Shaping a minibinder for an Rrf2 family protein

A phenylalanine sits in a loop of this target, an Rrf2 family protein from Eubacteriales, amid a patch of helices and loops that mixes oily and charged side chains. Here an 80-residue minibinder is altered trial by trial, and each variant is ranked by predicted binding against the best design so far, called the template. All structures and outcomes come from a computer model, and none has been observed in an experiment.

The target: MLFTKECDYAIRIMRALSSGELISVSRICEMEHLPSAMTYKITRKLEKSGFLKSCRGTNGGYALNLKLAEISLYDLCAAIDPDILLLECMKEGYHCSMNSPKNPCLVHHEFCRLQNMLVQEMKQKSLAELFR

The starting binder: GKEKKILEIVERYEKYFEEHRKDPKNQNLNAAAAVVLRSYKNSPKSPKDLLRTLKRIAKHYGSTPALSQLIKELEKEVNQ

Folding the sequences together gives this model.
């Protein structure tokens, strides 16, 4: 589990909107020093995922659709990027000849343990707490 | 009352989607639905806004039987 660029941008976009105000994509880019094309892409993902709402269509801007107190880092990243895993062999359907029930891969097991710990920690704080 | 029935539906499906967050086919949909339902449960305000958000999620990701059933149950209560 590593933060992708999309997750980082999603976090920064949510932070820019934390006042609850309607803000244009252009203004979000200025506030958070984000590239325009990616900011536009991620704000649309966040809207379609229910985190943001567009006001007066797609031309007016975005505002929060949910309370930040109810959103963890894990919630946000899991909705945006389902492929947040520490190792490729942790993907469902991955086939590794060195990992079997009789001969379990200790590296795989350790990273699964670390992944679970990371996920639990990501669930502990809300975005409201992080954006104080 | 109507609000109690809506909250009972929301709580049941919030548990369902939270338990299924790691379904690889539907991980994004389940995560989004879980968080939207939890947010409503903790601060109930507008069942119509909740329903609209869930329909948008269903359209964006492609709906699942569980999400479609949730929407159907909520529509019944909101439109009474």
């Amino acid at each position: 589990m590593l933060f992708t660029k999309e997750c980082d941008y999603a976090i920064r976009i949510m932070r820019a909107l934390s006042s609850g105000e309607l803000i244009s994509v252009s203004r979000i880019c200025e506030m958070e020093h984000l590239p325009s094309a990616m900011t536009y892409k991620i704000t649309r993902k966040l809207e379609k995922s229910g985190f943001l709402k567009s006001c007066r269509g797609t031309n007016g801007g975005y505002a929060l659709n949910l309370k930040l107190a109810e959103i963890s880092l894990y919630d946000l990243c899991a909705a945006i990027d389902p492929d947040i895993l520490l190792l490729e062999c942790m993907k469902e359907g991955y086939h590794c000849s060195m990992n079997s029930p009789k001969n379990p891969c200790l590296v795989h097991h350790e990273f699964c343990r670390l992944q679970n710990m990371l996920v639990q920690e990501m669930k502990q704080k809300s975005l409201a707490e992080l954006f104080r | 009352g109507k609000e109690k029935k809506i909250l009972e539906i929301v709580e049941r499906y919030e548990k369902y989607f939270e338990e299924h967050r790691k379904d690889p086919k539907n991980q994004n949909l389940n995560a989004a639905a879980a968080v939207v339902l939890r947010s409503y449960k903790n601060s109930p305000k507008s069942p119509k806004d909740l329903l609209r958000t869930l329909k948008r999620i269903a359209k964006h990701y492609g709906s699942t039987p569980a999400l479609s059933q949730l929407i159907k149950e909520l529509e019944k209560e909101v439109n009474q």

The starting binder is the first template, and the model cannot place it reliably on the target, so it has no contacts to build on.

Q: What happens with R to M at position 38, in the binder's second helix?

A: The variant ranks lower. Methionine removes a positive charge, but with neither design reliably placed, contacts cannot explain the result.

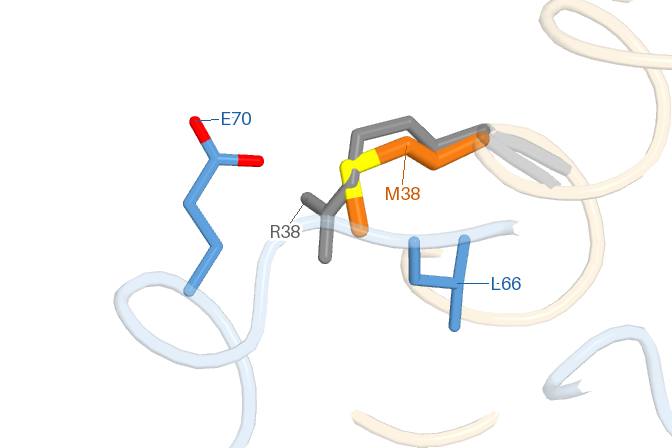
R to M at position 38 near target L66 and E70, with the old binder laid onto the new pose, the old side chain gray, the new one orange and target residues blue. Only one of the repeated predictions is pictured each time, with dashes for its possible hydrogen bonds; the description keeps to bonds found in a majority of the models.

Q: How about T to N at position 53 with R to H at position 56, both in the third helix?

A: This pair ranks lower too. The placement stays uncertain, and neither change can be singled out.

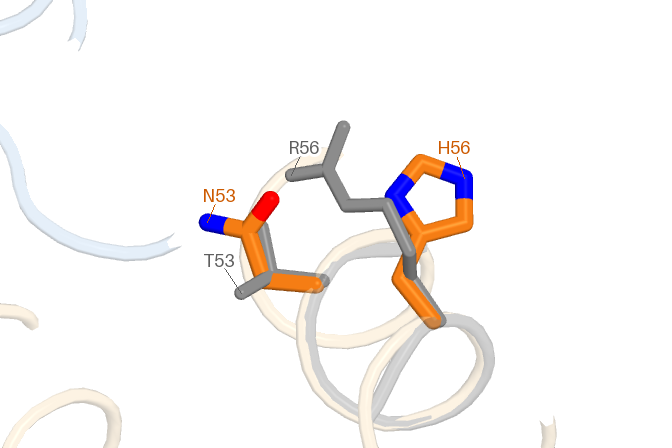
T to N at position 53 and R to H at position 56, with the old binder laid onto the new pose and no target residue close enough to draw.

Q: What about R to K at position 21, in a loop, plus Q to N at position 27 and V to F at position 35, in the second helix?

A: Together they rank lower. The binder still has no dependable position from which to read a cause.

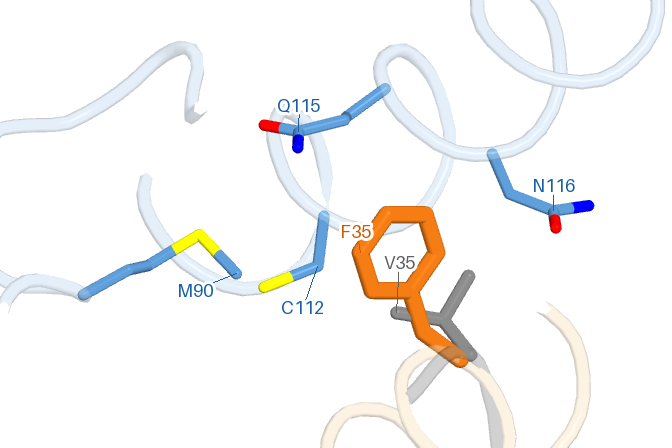
V to F at position 35 near target M90, C112, Q115 and N116, with the old binder laid onto the new pose.

Q: What does H to R at position 60, in the third helix, do?

A: It ranks lower. A longer, positively charged side chain here leaves the binding mode unresolved.

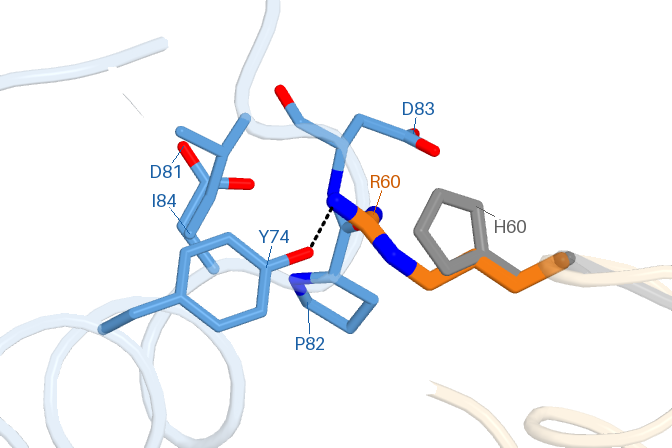
H to R at position 60 near target Y74 and D81 to I84, with the old binder laid onto the new pose.

Q: And N to W at position 28, in the second helix, with R to G at position 56 and H to Y at position 60?

A: The trio ranks lower, again with no trustworthy contacts to interpret. The starting binder remains the template.

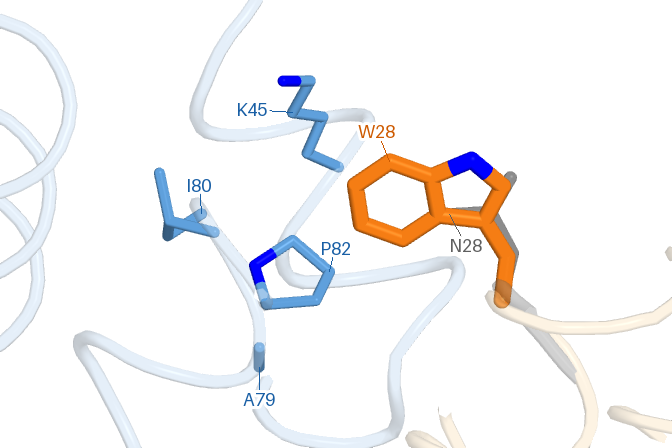
N to W at position 28 near target K45, A79, I80 and P82, with the old binder laid onto the new pose.

Q: What comes of N to Q at position 28 alone?

A: It ranks higher and becomes the template, and the model now settles on a pose. Binder Q28 hydrogen-bonds to the backbone of target A79 and I80 and rests against A79, D81 and P82. Glutamine is one carbon longer than asparagine, which probably lets its amide reach the backbone exposed at the end of a target helix.

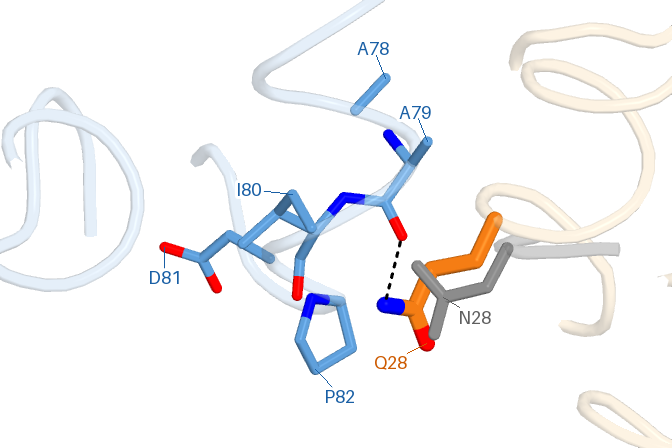
N to Q at position 28, beside target A78 to P82.

Q: Binder S39, in the second helix, lies against target E70. What follows from S to R at position 39?

A: The variant ranks far lower, and the pose becomes uncertain. Arginine might seem a natural partner for glutamate, but it may be too long for this spot, and target K67 nearby could repel it.

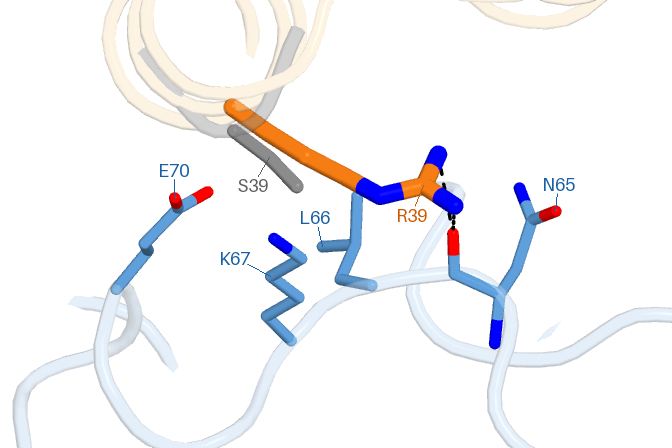
S to R at position 39, near target N65, L66, K67 and E70.

Q: In the same helix, binder A31 touches target A78, while S39 meets E70. How do A to V at position 31 and S to N at position 39 fare?

A: They rank far higher, and both enter the template. V31 reaches target D75 as well as A78, and N39 leans on L66. Each side chain grows a little, plausibly filling gaps along the helix face, though the credit cannot be divided between them.

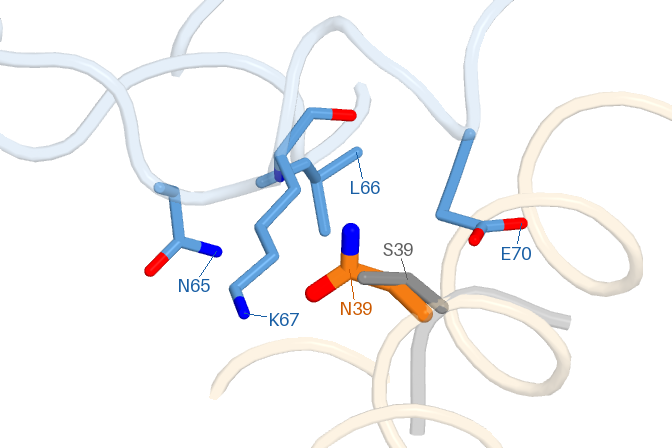
S to N at position 39, near target N65, L66, K67 and E70.

Q: Binder N39 touches target L66, and T53 hydrogen-bonds to target N65. What about N to Y at position 39 with T to S at position 53?

A: The ranking falls far lower, and the binder loses its reliable placement. Serine keeps threonine's hydroxyl, so suspicion falls on tyrosine, which like arginine may be too large at position 39. The second change leaves that unproven.

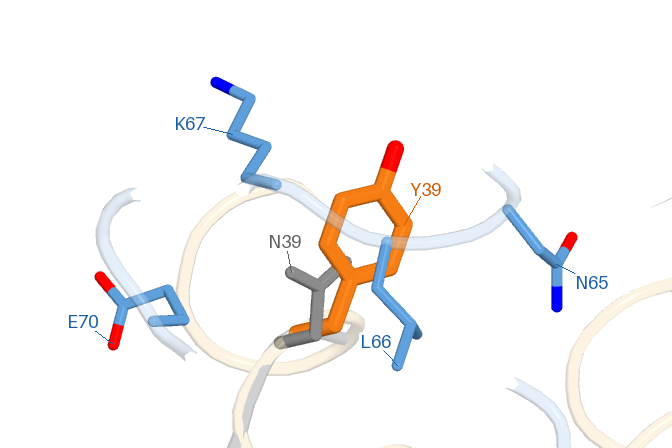
N to Y at position 39 near target N65, L66, K67 and E70, with the variant laid onto the earlier design's pose.

Q: Binder P24, in a loop, grazes target E92, Q28 bonds to the A79 and I80 backbone, and Y61, in the third helix, bonds to S49 and the A79 backbone. What of P to A at position 24, Q to V at position 28 and Y to M at position 61?

A: This set ranks far lower, with no dependable pose. Valine cannot make glutamine's hydrogen bonds, a likely cost, but losing the tyrosine ring or proline's stiffness could also matter.

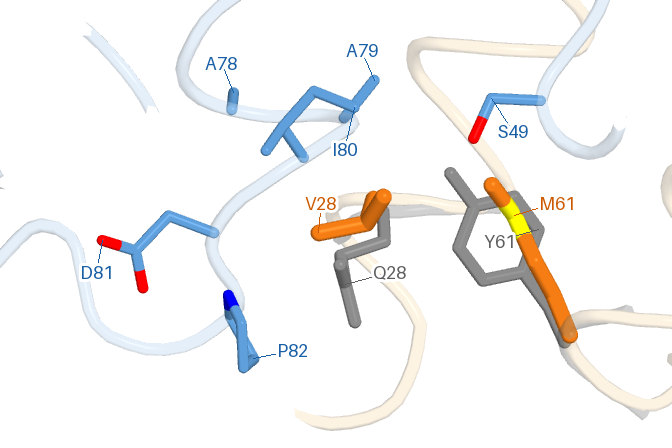
Q to V at position 28 and Y to M at position 61 near target S49 and A78 to P82, with the variant laid onto the earlier design's pose.

Q: Binder R21 forms a salt bridge with target D75 and lies close to target K123. What does R to S at position 21 bring?

A: It ranks higher and is carried forward. Serine only brushes target Y74 and K123. Relief from repulsion by K123 may outweigh the lost salt bridge.

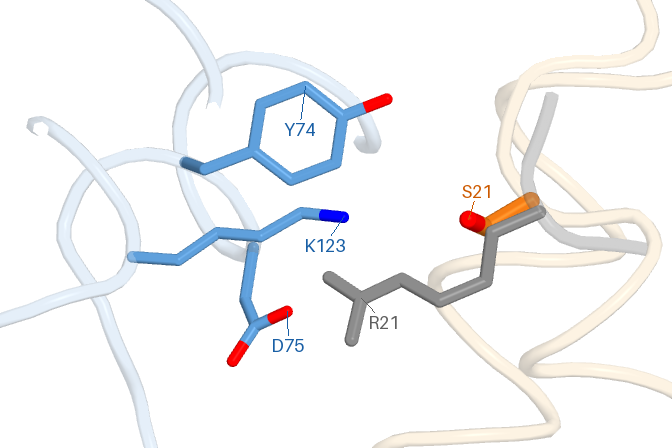
R to S at position 21, near target Y74, D75 and K123.

Q: Binder N42, in the second helix, hydrogen-bonds to target E70, and R56 rests on target K48. How about N to W at position 42 with R to K at position 56?

A: The pair ranks far lower. W42 still touches E70 but loses the hydrogen bond, while K56 gains a salt bridge to target E47. The new charge pair apparently cannot offset the cost, which may lie in setting a bulky ring against glutamate.

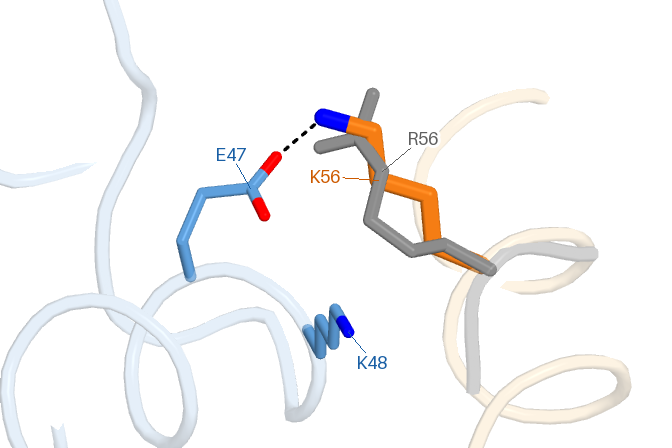
R to K at position 56, near target E47 and K48.

Q: Binder E19, in the first helix, makes no lasting contact with the target. What happens with E to A at position 19?

A: The ranking is about the same, and the template stays. Alanine does not engage the target either, as suits a position outside the interface.

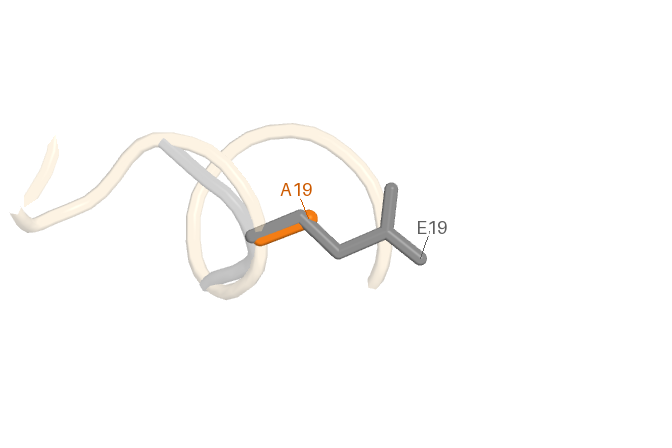
E to A at position 19, with no target residue close enough to draw.

Q: Binder K22, in a loop, skims target Y74, N116, V119 and Q120, and N42 bonds to E70. What about K to W at position 22 with N to Q at position 42?

A: This variant ranks lower. W22 finds no stable partner, and Q42 touches E70 without bonding to it. Both replacements for N42 lose that bond, suggesting asparagine has the right reach, though neither is tested alone.

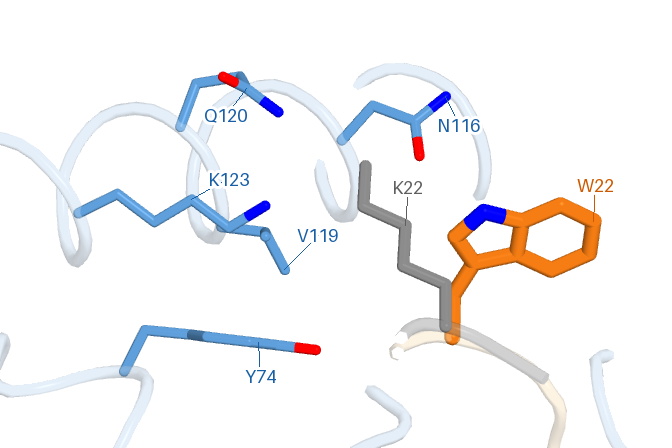
K to W at position 22, near target Y74, N116, V119, Q120 and K123.

Q: Binder Y61 lies on target S49 and hydrogen-bonds to it and to the A79 backbone. What does Y to F at position 61 do?

A: It ranks about level, so the template keeps tyrosine. F61 retains the packing on S49 and gives up the hydrogen bonds, so the hydroxyl seems to add little.

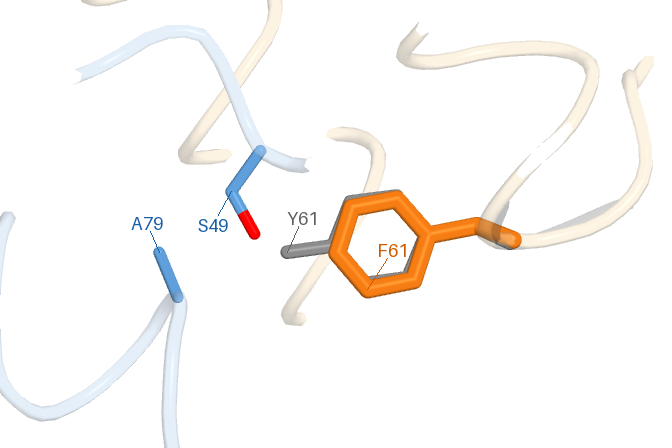
Y to F at position 61, near target S49 and A79.

Q: Binder A32, in the second helix, just reaches target S49, R56 rests on K48, and Y61 bonds to S49 and A79. What comes of A to S at position 32, R to M at position 56 and Y to F at position 61?

A: The combination ranks higher, and all three join the template. S32 and F61 sit against S49, M56 spans target E47 and K48, and binder V35 gains contact with target F51, L66 and I71. Methionine plausibly packs along K48 without arginine's repulsion. Since F61 alone makes little difference, the gain probably involves S32, M56 or both.

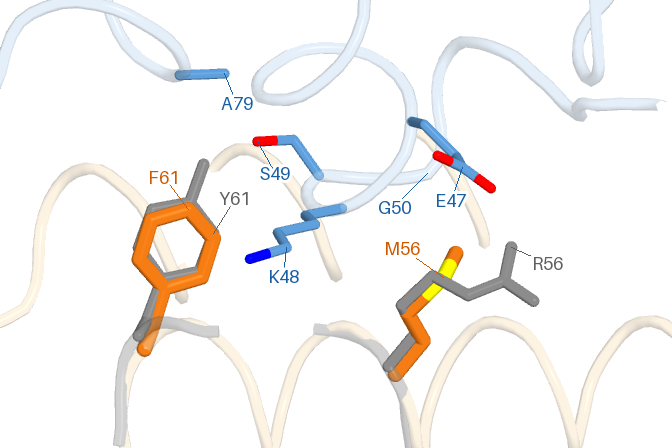
R to M at position 56 and Y to F at position 61, near target E47 to G50 and A79.

Q: Binder V36, in the second helix, sits against target L66. How does V to W at position 36 fare?

A: It ranks far lower. W36 touches target N65 as well as L66, but binder V35 loses L66 and I71, and N39 loses E70. The large ring seems to prop the helix away from the surface.

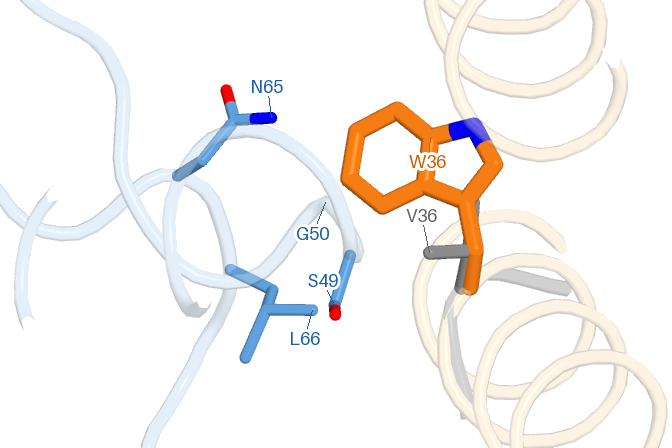
V to W at position 36, near target S49, G50, N65 and L66.

Q: With binder P24 grazing target E92 and Q28 holding the A79 and I80 backbone, what about P to N at position 24 and Q to W at position 28?

A: The result ranks far lower, and the model can no longer place the binder. Tryptophan is unlikely to reproduce glutamine's backbone bonds. However, this trial and the valine one both also remove P24, so position 28 cannot take all the blame.

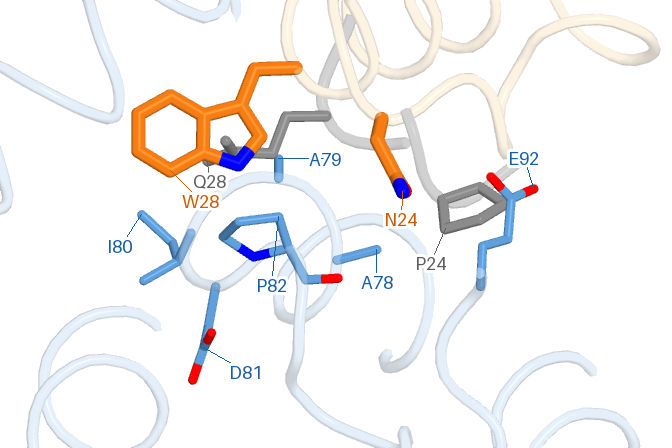
Q to W at position 28 and P to N at position 24, near target A78 to P82 and E92.

Q: Binder S32 rests on target S49. What follows from S to K at position 32?

A: Lysine ranks far lower. It keeps S49, packs on target A79 and bonds to its backbone, while binder V31 gains A79 and F61 gains K48. But binder Q27 loses its packing on A78 and its bonds to the A78 and D81 backbone. The long side chain probably shifts the helix, at a cost the new contacts do not repay.

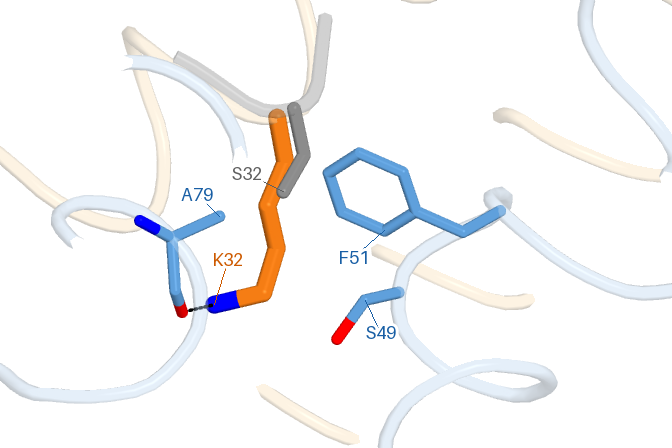
S to K at position 32, near target S49, F51 and A79.

The best design overall carries S21, Q28, V31, S32, N39, M56 and F61. It ranks far higher than the start, with a confidently predicted interface.

Its sequence: GKEKKILEIVERYEKYFEEHSKDPKNQQLNVSAAVVLRNYKNSPKSPKDLLRTLKMIAKHFGSTPALSQLIKELEKEVNQ

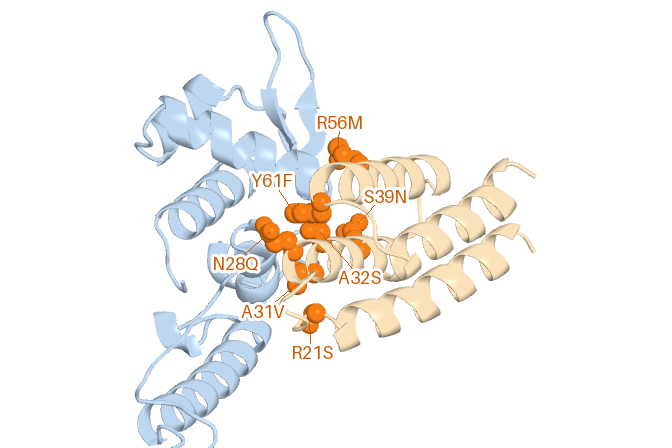
The whole final complex, with the target pale blue, the binder pale orange and side chains that differ from the start as orange spheres.

What does this target want from a binder? The predictions favor a closely seated second helix with polar anchors at both ends. At one end, binder Q27 and Q28 hydrogen-bond to the target backbone between A78 and P82. At the other, R38 pairs with target D75, N39 bonds to the K67 backbone, N42 to E70 and S43 to K67. Between them, compact valines at 31, 35 and 36 cover target A78, F51, I71 and L66, and a small serine at 32 meets S49.

From the third helix, the predictions favor T53 bonding to target N65, an uncharged methionine at 56 along E47 and K48, and an aromatic ring at 61 on S49, with or without a hydroxyl. They also prefer serine to arginine at 21, near target K123. They disfavor long or bulky side chains at 32, 36 and 39 and, less certainly, any replacement of Q28 or N42. An added contact is best avoided if it costs the helix those it already has.